A phenylalanine sits among leucines and isoleucines on the helical face of our target, a DUF6673 domain-containing protein from Lachnospiraceae, with charged side chains around the rim. We approach this site with a 64-residue minibinder. Every structure and every effect on binding here is computed, a model's judgment of the interface rather than a measurement.

Target: MSRWKFGKFEAEVDFTDADFMDALEEAQKELADRSMEIPKVGKKSDIIRAQVGCFAQFFDHIFGPGTSEKMYEGRASLELAIQSAESFSRFGEQEGRRMDDSYSKYYVNRNRQQRRSSPKGQSHNR

Starting binder: MKYKDLTPEQLEKFKKQIKEAIEESKSGKIPFYDADLYRLFLRLIFSDDESKEEGYDLAEEIAQ

The binder's second helix lies against that phenylalanine, the target's Phe55, while its first runs past the target's Met36 and Lys40. Replacements are always made in the binder, on the best design so far, and the residues they touch belong to the target.

## Trial 1: Two helices

Problem: Phe14 rests on Ala32 and Met36, while Glu20 and Arg43 form salt bridges with Lys40 and Glu93. Give me a call on F14M+E20S+R43Y: keep, cut, or indifferent?

Solution: Cut; predicted binding worsens sharply, and no reliable pose emerges. Removing both charge pairs may be costly, but the three effects can't be separated.

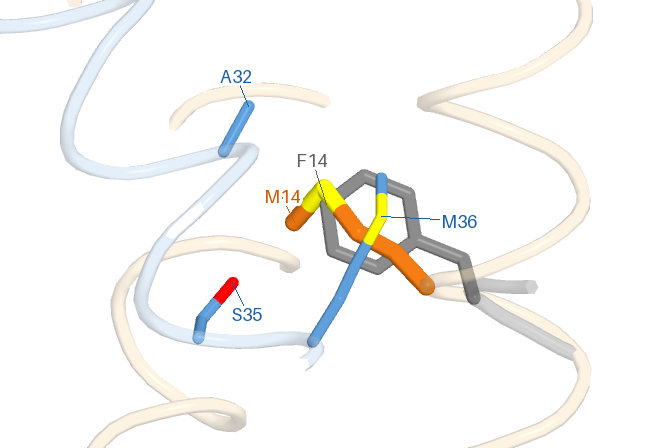
F14M laid onto the earlier pose near Ala32, Ser35 and Met36, with the old side chain gray, the new one orange and target residues blue. Here and below, any dashes link polar atoms that lie close in one sampled model; some don't hold up in repeat predictions, and the text doesn't count them.

## Trial 2: Arginine at 37

Problem: Leu37 lies against Phe55 and Ile82. How does the L37R variant bind compared with the best design so far?

Solution: Far more weakly, the model predicts, with no dependable pose. In this design, leucine's hydrophobic contact may be hard to give up for a charge.

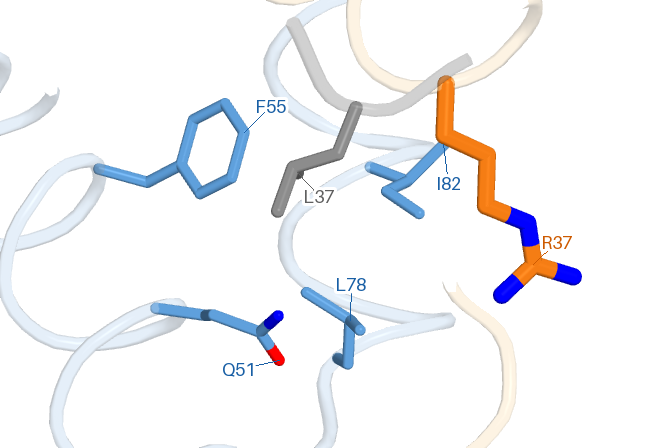
L37R laid onto the earlier pose near Gln51, Phe55, Leu78 and Ile82.

## Trial 3: A loop position

Problem: Ile30 only grazes Lys44, Ile47 and Gln51. Can you tell me whether I30T improves or worsens binding?

Solution: Neither; the prediction looks neutral, so Ile30 stays. Threonine makes no lasting contact, though the binder's Tyr33 now meets Lys40. Isoleucine probably contributes little here.

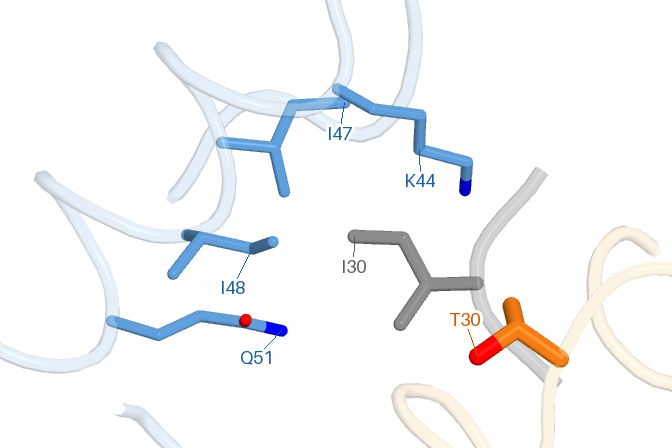
I30T beside Lys44, Ile47, Ile48 and Gln51.

## Trial 4: Terminus and loop

Problem: Met1 touches Gln28 and Lys29, hydrogen-bonding to the former through its backbone. The binder's Lys29 and Ile30 both brush Lys44. True or false: with M1Q+K29Y+I30N, the binder no longer binds as well.

Solution: True; predicted binding falls steeply, leaving no trustworthy pose. Met1 has the most contact to lose, but nothing isolates it.

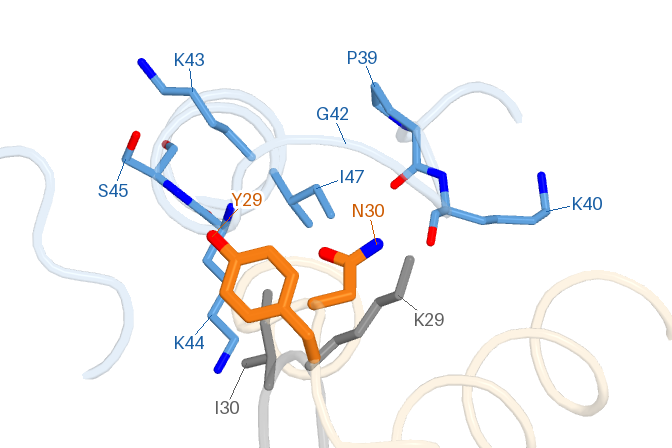
I30N and K29Y laid onto the earlier pose near Lys40, Lys44 and Ile47.

## Trial 5: Around the rim

Problem: Glu20 pairs with Lys40, Arg43 pairs with Glu93, and Phe46 skims Gln28. Would E20D+R43Q+F46V make the binder better?

Solution: Probably not; the prediction looks worse, and the pose is uncertain. Aspartate shortens one charge's reach and glutamine removes another, either of which could matter.

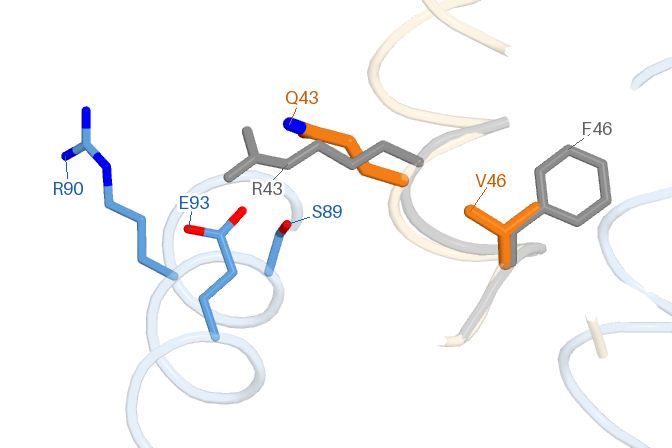
R43Q and F46V, with Ser89, Arg90 and Glu93.

## Trial 6: Reversing a charge

Problem: Glu24 leans on Lys40. What's your call on E24R: keep, cut, or indifferent?

Solution: Cut; modelled binding is much worse, with no convincing pose. A positive charge beside the target's lysine plausibly repels it.

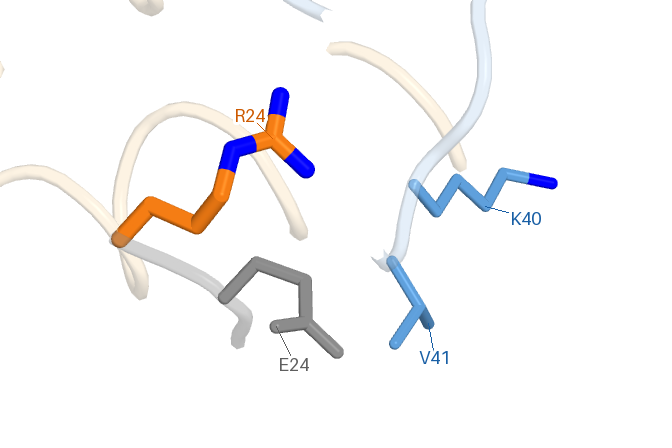
E24R near Lys40 and Val41.

## Trial 7: Lysine and alanine

Problem: Tyr38 touches Ser35 and hydrogen-bonds to its backbone, while Glu20 and Arg43 hold their salt bridges. Describe how the E20A+Y38K+R43K variant binds.

Solution: It is predicted to bind far more weakly, without a settled pose. Alanine can't pair with Lys40, and lysine lacks tyrosine's ring, so several losses may add up.

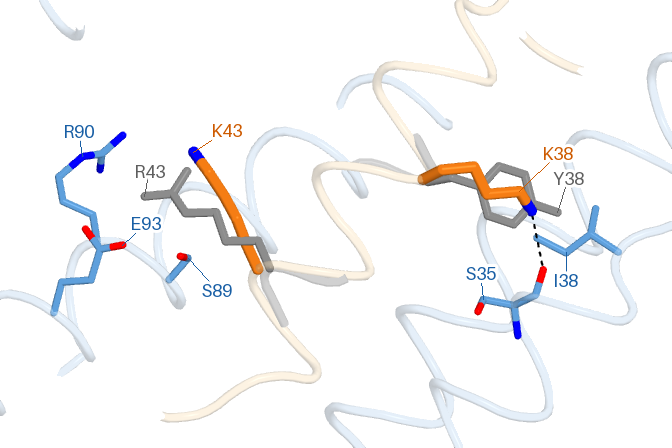
Y38K and R43K, with Ser35, Ile38, Ser89 and Glu93.

## Trial 8: Size and polarity

Problem: Phe14 covers Ala32 and Met36. Gln17 hydrogen-bonds to Lys40 and the backbone of Ser35, Met36 and Ile38. Leu40 contacts Phe55, Ile82, Ala85 and Glu86. Does F14V+Q17M+L40F improve or worsen binding?

Solution: It greatly worsens predicted binding, and the pose is unresolved. Methionine can't reproduce glutamine's hydrogen bonds, and the other two replacements may disturb the fit.

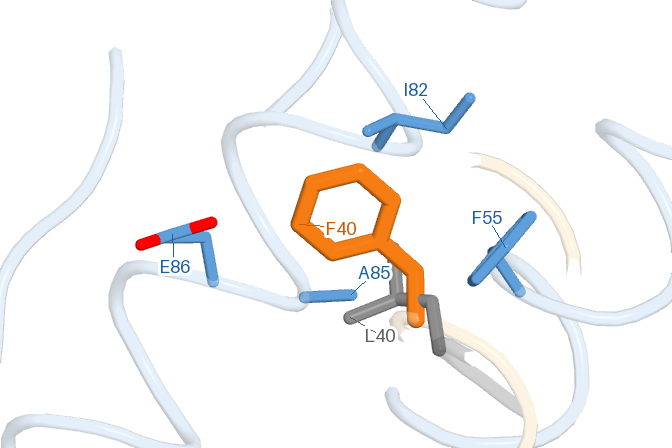
L40F among Phe55, Ile82, Ala85 and Glu86.

## Trial 9: Like for like

Problem: Glu20 and Arg43 bridge to Lys40 and Glu93, while Tyr33 has no regular partner. True or false: E20D+Y33W+R43K leaves the binder binding less well.

Solution: True, and by a wide predicted margin, with no firm pose. Both charges survive, so side-chain reach or tryptophan's bulk may be responsible.

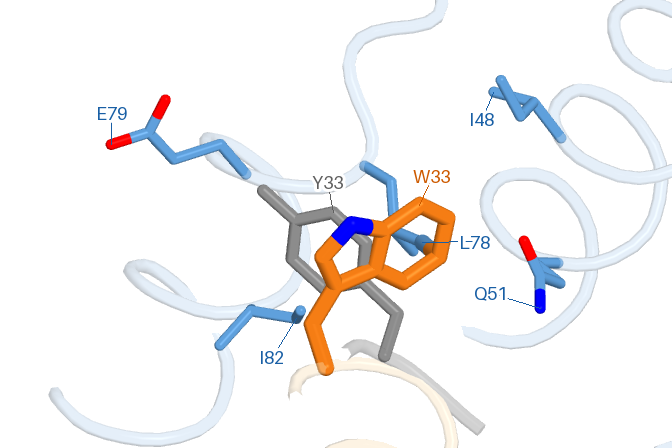
Y33W near Ile48, Gln51, Leu78 and Ile82.

## Trial 10: Branching at 44

Problem: Leu44 nestles among Leu31, Phe55, Phe58 and Ala85. Phe14 touches Ala32 and Met36, and Glu24 touches Lys40. Would F14Y+E24M+L44I make a better binder?

Solution: Probably not; it is predicted to be worse, and its placement is doubtful. Isoleucine branches nearer the backbone and may fit leucine's pocket poorly, though it isn't tested alone.

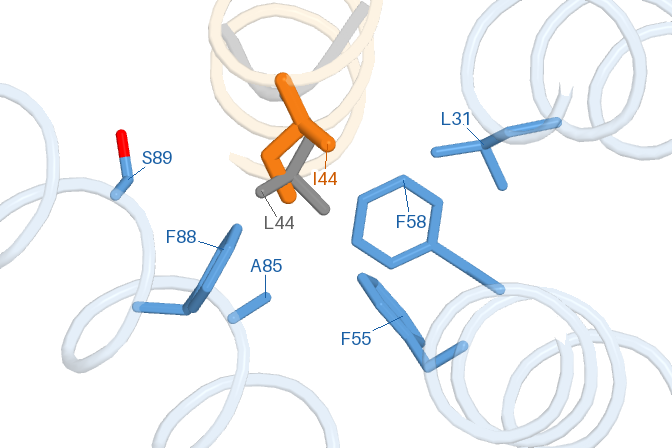
L44I among Leu31, Phe55, Phe58 and Ala85.

## Trial 11: Two rings and an acid

Problem: Phe14 sits on Ala32 and Met36, Glu20 pairs with Lys40, and Phe46 grazes Gln28. Keep, cut, or indifferent on F14Y+E20R+F46I?

Solution: Cut; expected binding drops heavily, and no clear pose remains. Arginine facing Lys40 is a suspect, echoing E24R, but the other replacements could contribute.

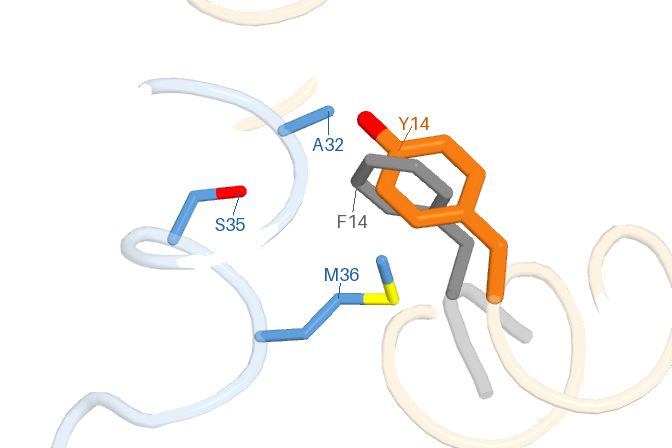
F14Y beside Ala32, Ser35 and Met36.

## Trial 12: Valine at 37

Problem: Leu37 contacts Phe55 and Ile82. How does L37V compare with the best design so far?

Solution: It binds more weakly in the prediction. Valine keeps both partners and adds Gln51 and Leu78, but the binder's Met1 loses Lys29 and its Asp49 comes close to the like-charged Glu93. The shorter side chain may shift the binder unfavorably.

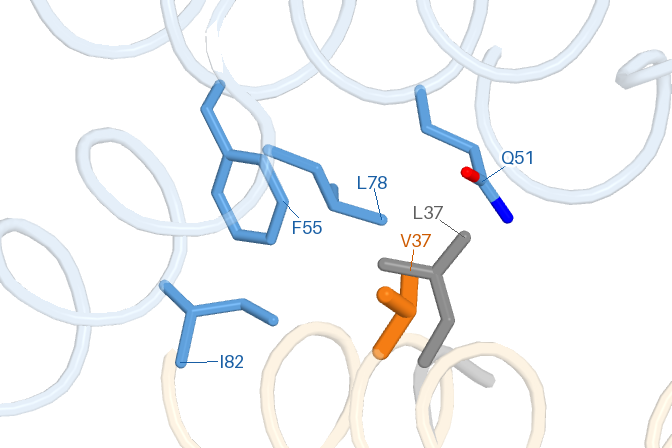
L37V beside Gln51, Phe55, Leu78 and Ile82.

## Trial 13: Aromatics on the second helix

Problem: Phe41 lies against Leu31, Ser35, Ile38, Cys54 and Phe55. Leu37 also touches Phe55, and Glu24 meets Lys40. Can you tell whether E24I+L37F+F41Y helps or hurts?

Solution: It hurts predicted binding badly, yielding no credible pose. An extra ring and a hydroxyl may crowd the patch around Phe55, though the lost acid could matter too.

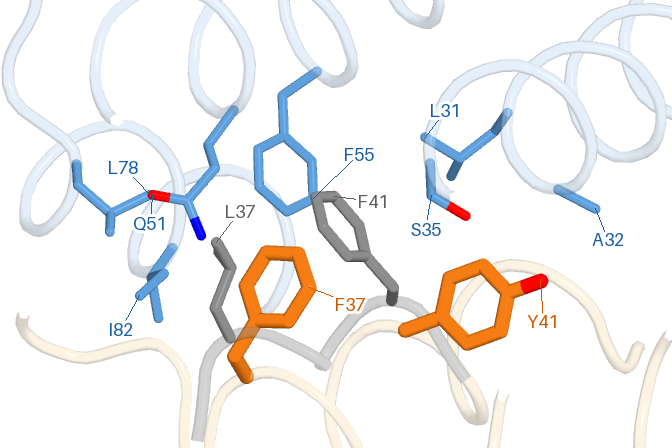
F41Y and L37F, with Leu31, Ser35, Phe55 and Ile82.

## Trial 14: Phenylalanine at 42

Problem: Leu42 makes no consistent contact with the target. True or false: with L42F, the binder no longer binds as well.

Solution: False; predicted binding is far better, and this becomes the best design so far. Phe42 has no consistent partner either, so contacts don't explain the gain. The ring might steady the binder's own fold.

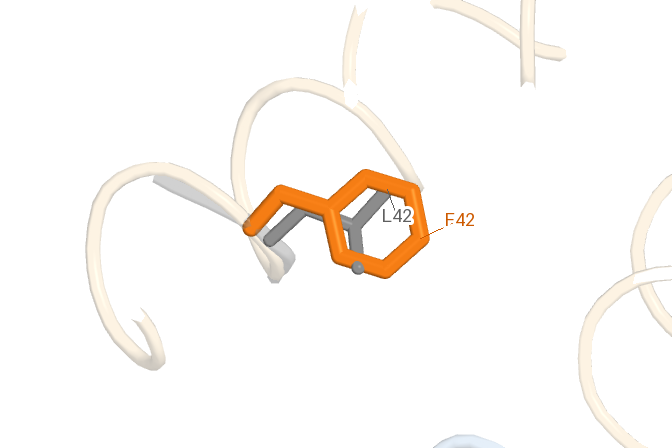
L42F, with no target residue close enough to draw.

## Trial 15: Position 37 revisited

Problem: With Phe42 in place, Leu37 touches Gln51 and Phe55. Would L37R make this binder better?

Solution: Probably not; the prediction is much worse, again without a reliable pose. Phe42 alone apparently doesn't prepare this spot for arginine.

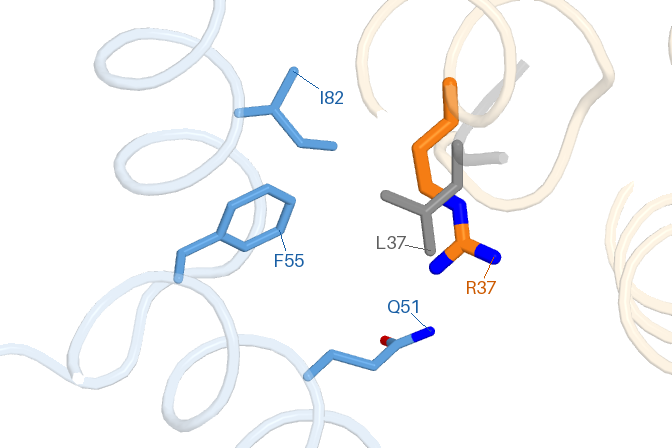
L37R near Gln51, Phe55 and Ile82.

## Trial 16: Amide to acid

Problem: Gln17 touches Met36 and hydrogen-bonds to Lys40 and the backbone of Ile38. Give me a call on Q17E: keep, cut, or indifferent?

Solution: Cut; computed binding worsens. Glu17 gains a salt bridge with Lys40 but loses the backbone bond, probably because glutamate can't donate a hydrogen. The binder's Glu20 also loses its bridge to Lys40, and its Gln10 leaves Met36. The new charge pair seems merely to displace an old one.

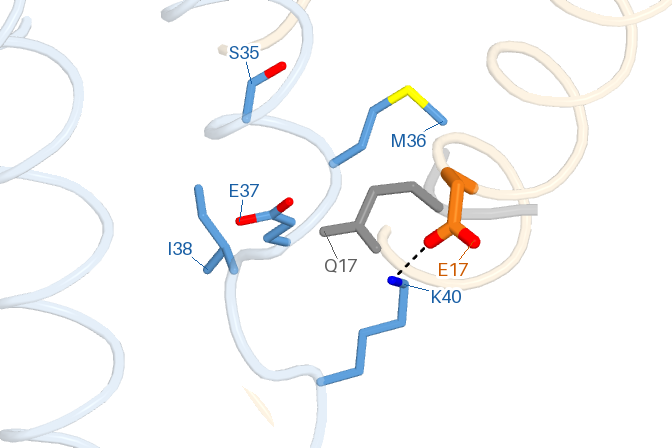
Q17E beside Met36, Ile38 and Lys40.

## Trial 17: Tyrosine at 44

Problem: Leu44 fills the space between Leu31, Phe55, Phe58 and Ala85, and its backbone bonds to Gln28. Describe how the L44Y variant binds.

Solution: Far more weakly, according to the model, which can't place it with confidence. Tyrosine is probably too large and polar for this hydrophobic pocket.

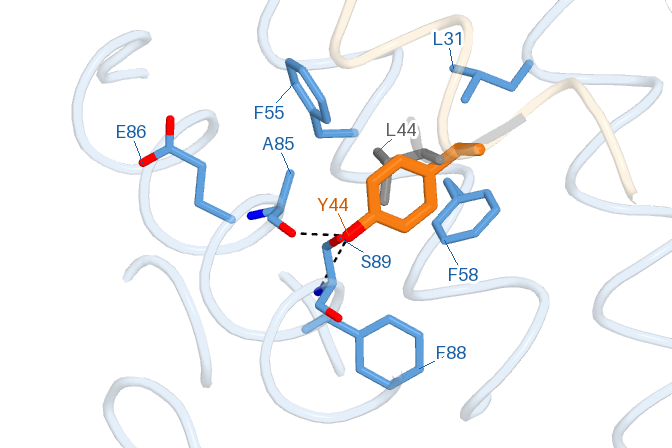
L44Y among Leu31, Phe55, Phe58 and Ala85.

## Trial 18: Leucine at 41

Problem: Phe41 spans Leu31, Ser35, Ile38, Cys54 and Phe55. Does F41L improve or worsen binding?

Solution: It worsens predicted binding severely, and no dependable pose is found. Leucine is hydrophobic too, but likely can't cover what the flat ring does.

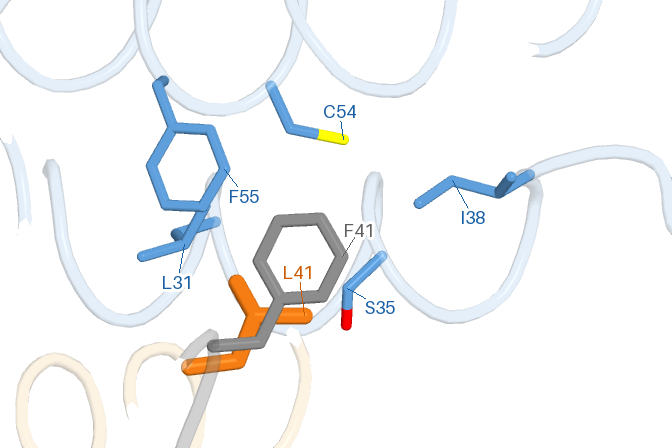
F41L among Leu31, Ser35, Ile38, Cys54 and Phe55.

## Trial 19: Across the interface

Problem: Phe14 touches Ala32 and Met36, Ile30 touches Ile47, and Leu37 touches Gln51 and Phe55. True or false: with F14M+I30L+L37R, the binder no longer binds as well.

Solution: False; it is predicted to bind better, and all three replacements are kept. Met14 retains Met36, Leu30 retains Ile47, and Arg37 hydrogen-bonds to Gln51 while lying against Phe55.

Elsewhere, the binder's Ile18 gains Met36 and its Phe41 gains Ala32. Its Gln10 and Lys13 leave Met36, Gln17 loses its bond to Ile38, and Asp5 nears the like-charged Glu25. Since L37R alone lowers the prediction twice, its companions may reseat the binder so that arginine fits. No single replacement can claim the gain.

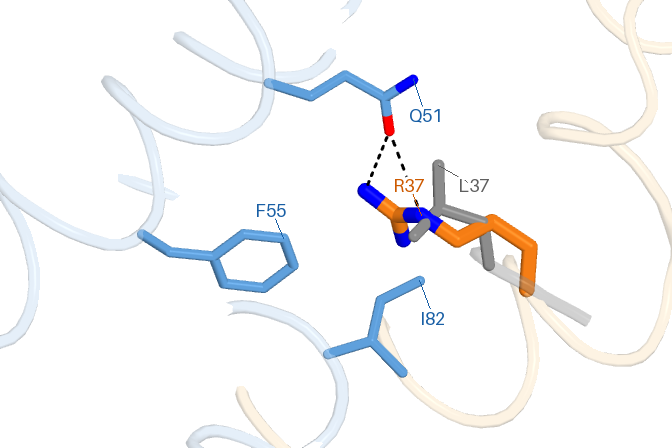
L37R beside Gln51, Phe55 and Ile82.

## What this target wants

The best design overall carries F14M+I30L+L37R+L42F. It is predicted to bind far better than the start, with a confidently modelled interface.

Final binder: MKYKDLTPEQLEKMKKQIKEAIEESKSGKLPFYDADRYRLFFRLIFSDDESKEEGYDLAEEIAQ

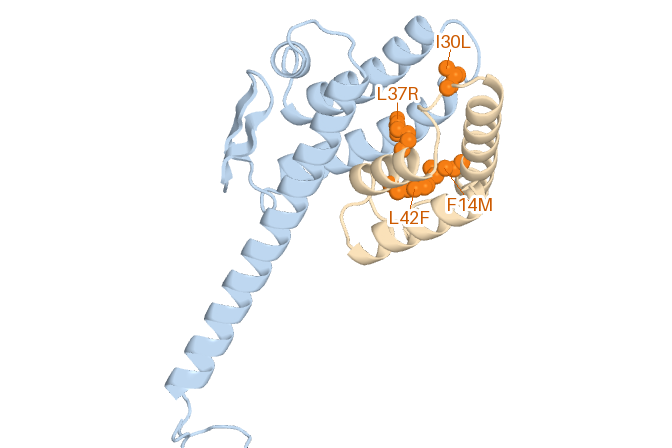
The final complex, with the target pale blue, the binder pale orange and side chains that differ from the start as orange spheres.

The predictions favor a closely fitted hydrophobic core on the binder's second helix: leucine at 44 against the target's Leu31, Phe55 and Phe58, and phenylalanine at 41 against its Leu31 and Ser35. The binder's Leu40 extends that core toward the target's Ile82 and Ala85. Phenylalanine is also favored at 42, despite making no steady contact. Position 37 depends on context: leucine beats valine, and arginine is favored only alongside Met14 and Leu30.

At the rim, the predictions favor a neutral glutamine at 17 facing the target's Lys40. The best design also keeps Glu20 near that lysine, Arg43 and Lys52 paired with the target's Glu93, and several hydrogen bonds to its Gln28, though none of these is tested alone.

They advise against tyrosine at 44, a smaller side chain at 41, an acid at 17 and arginine at 24, near the target's Lys40.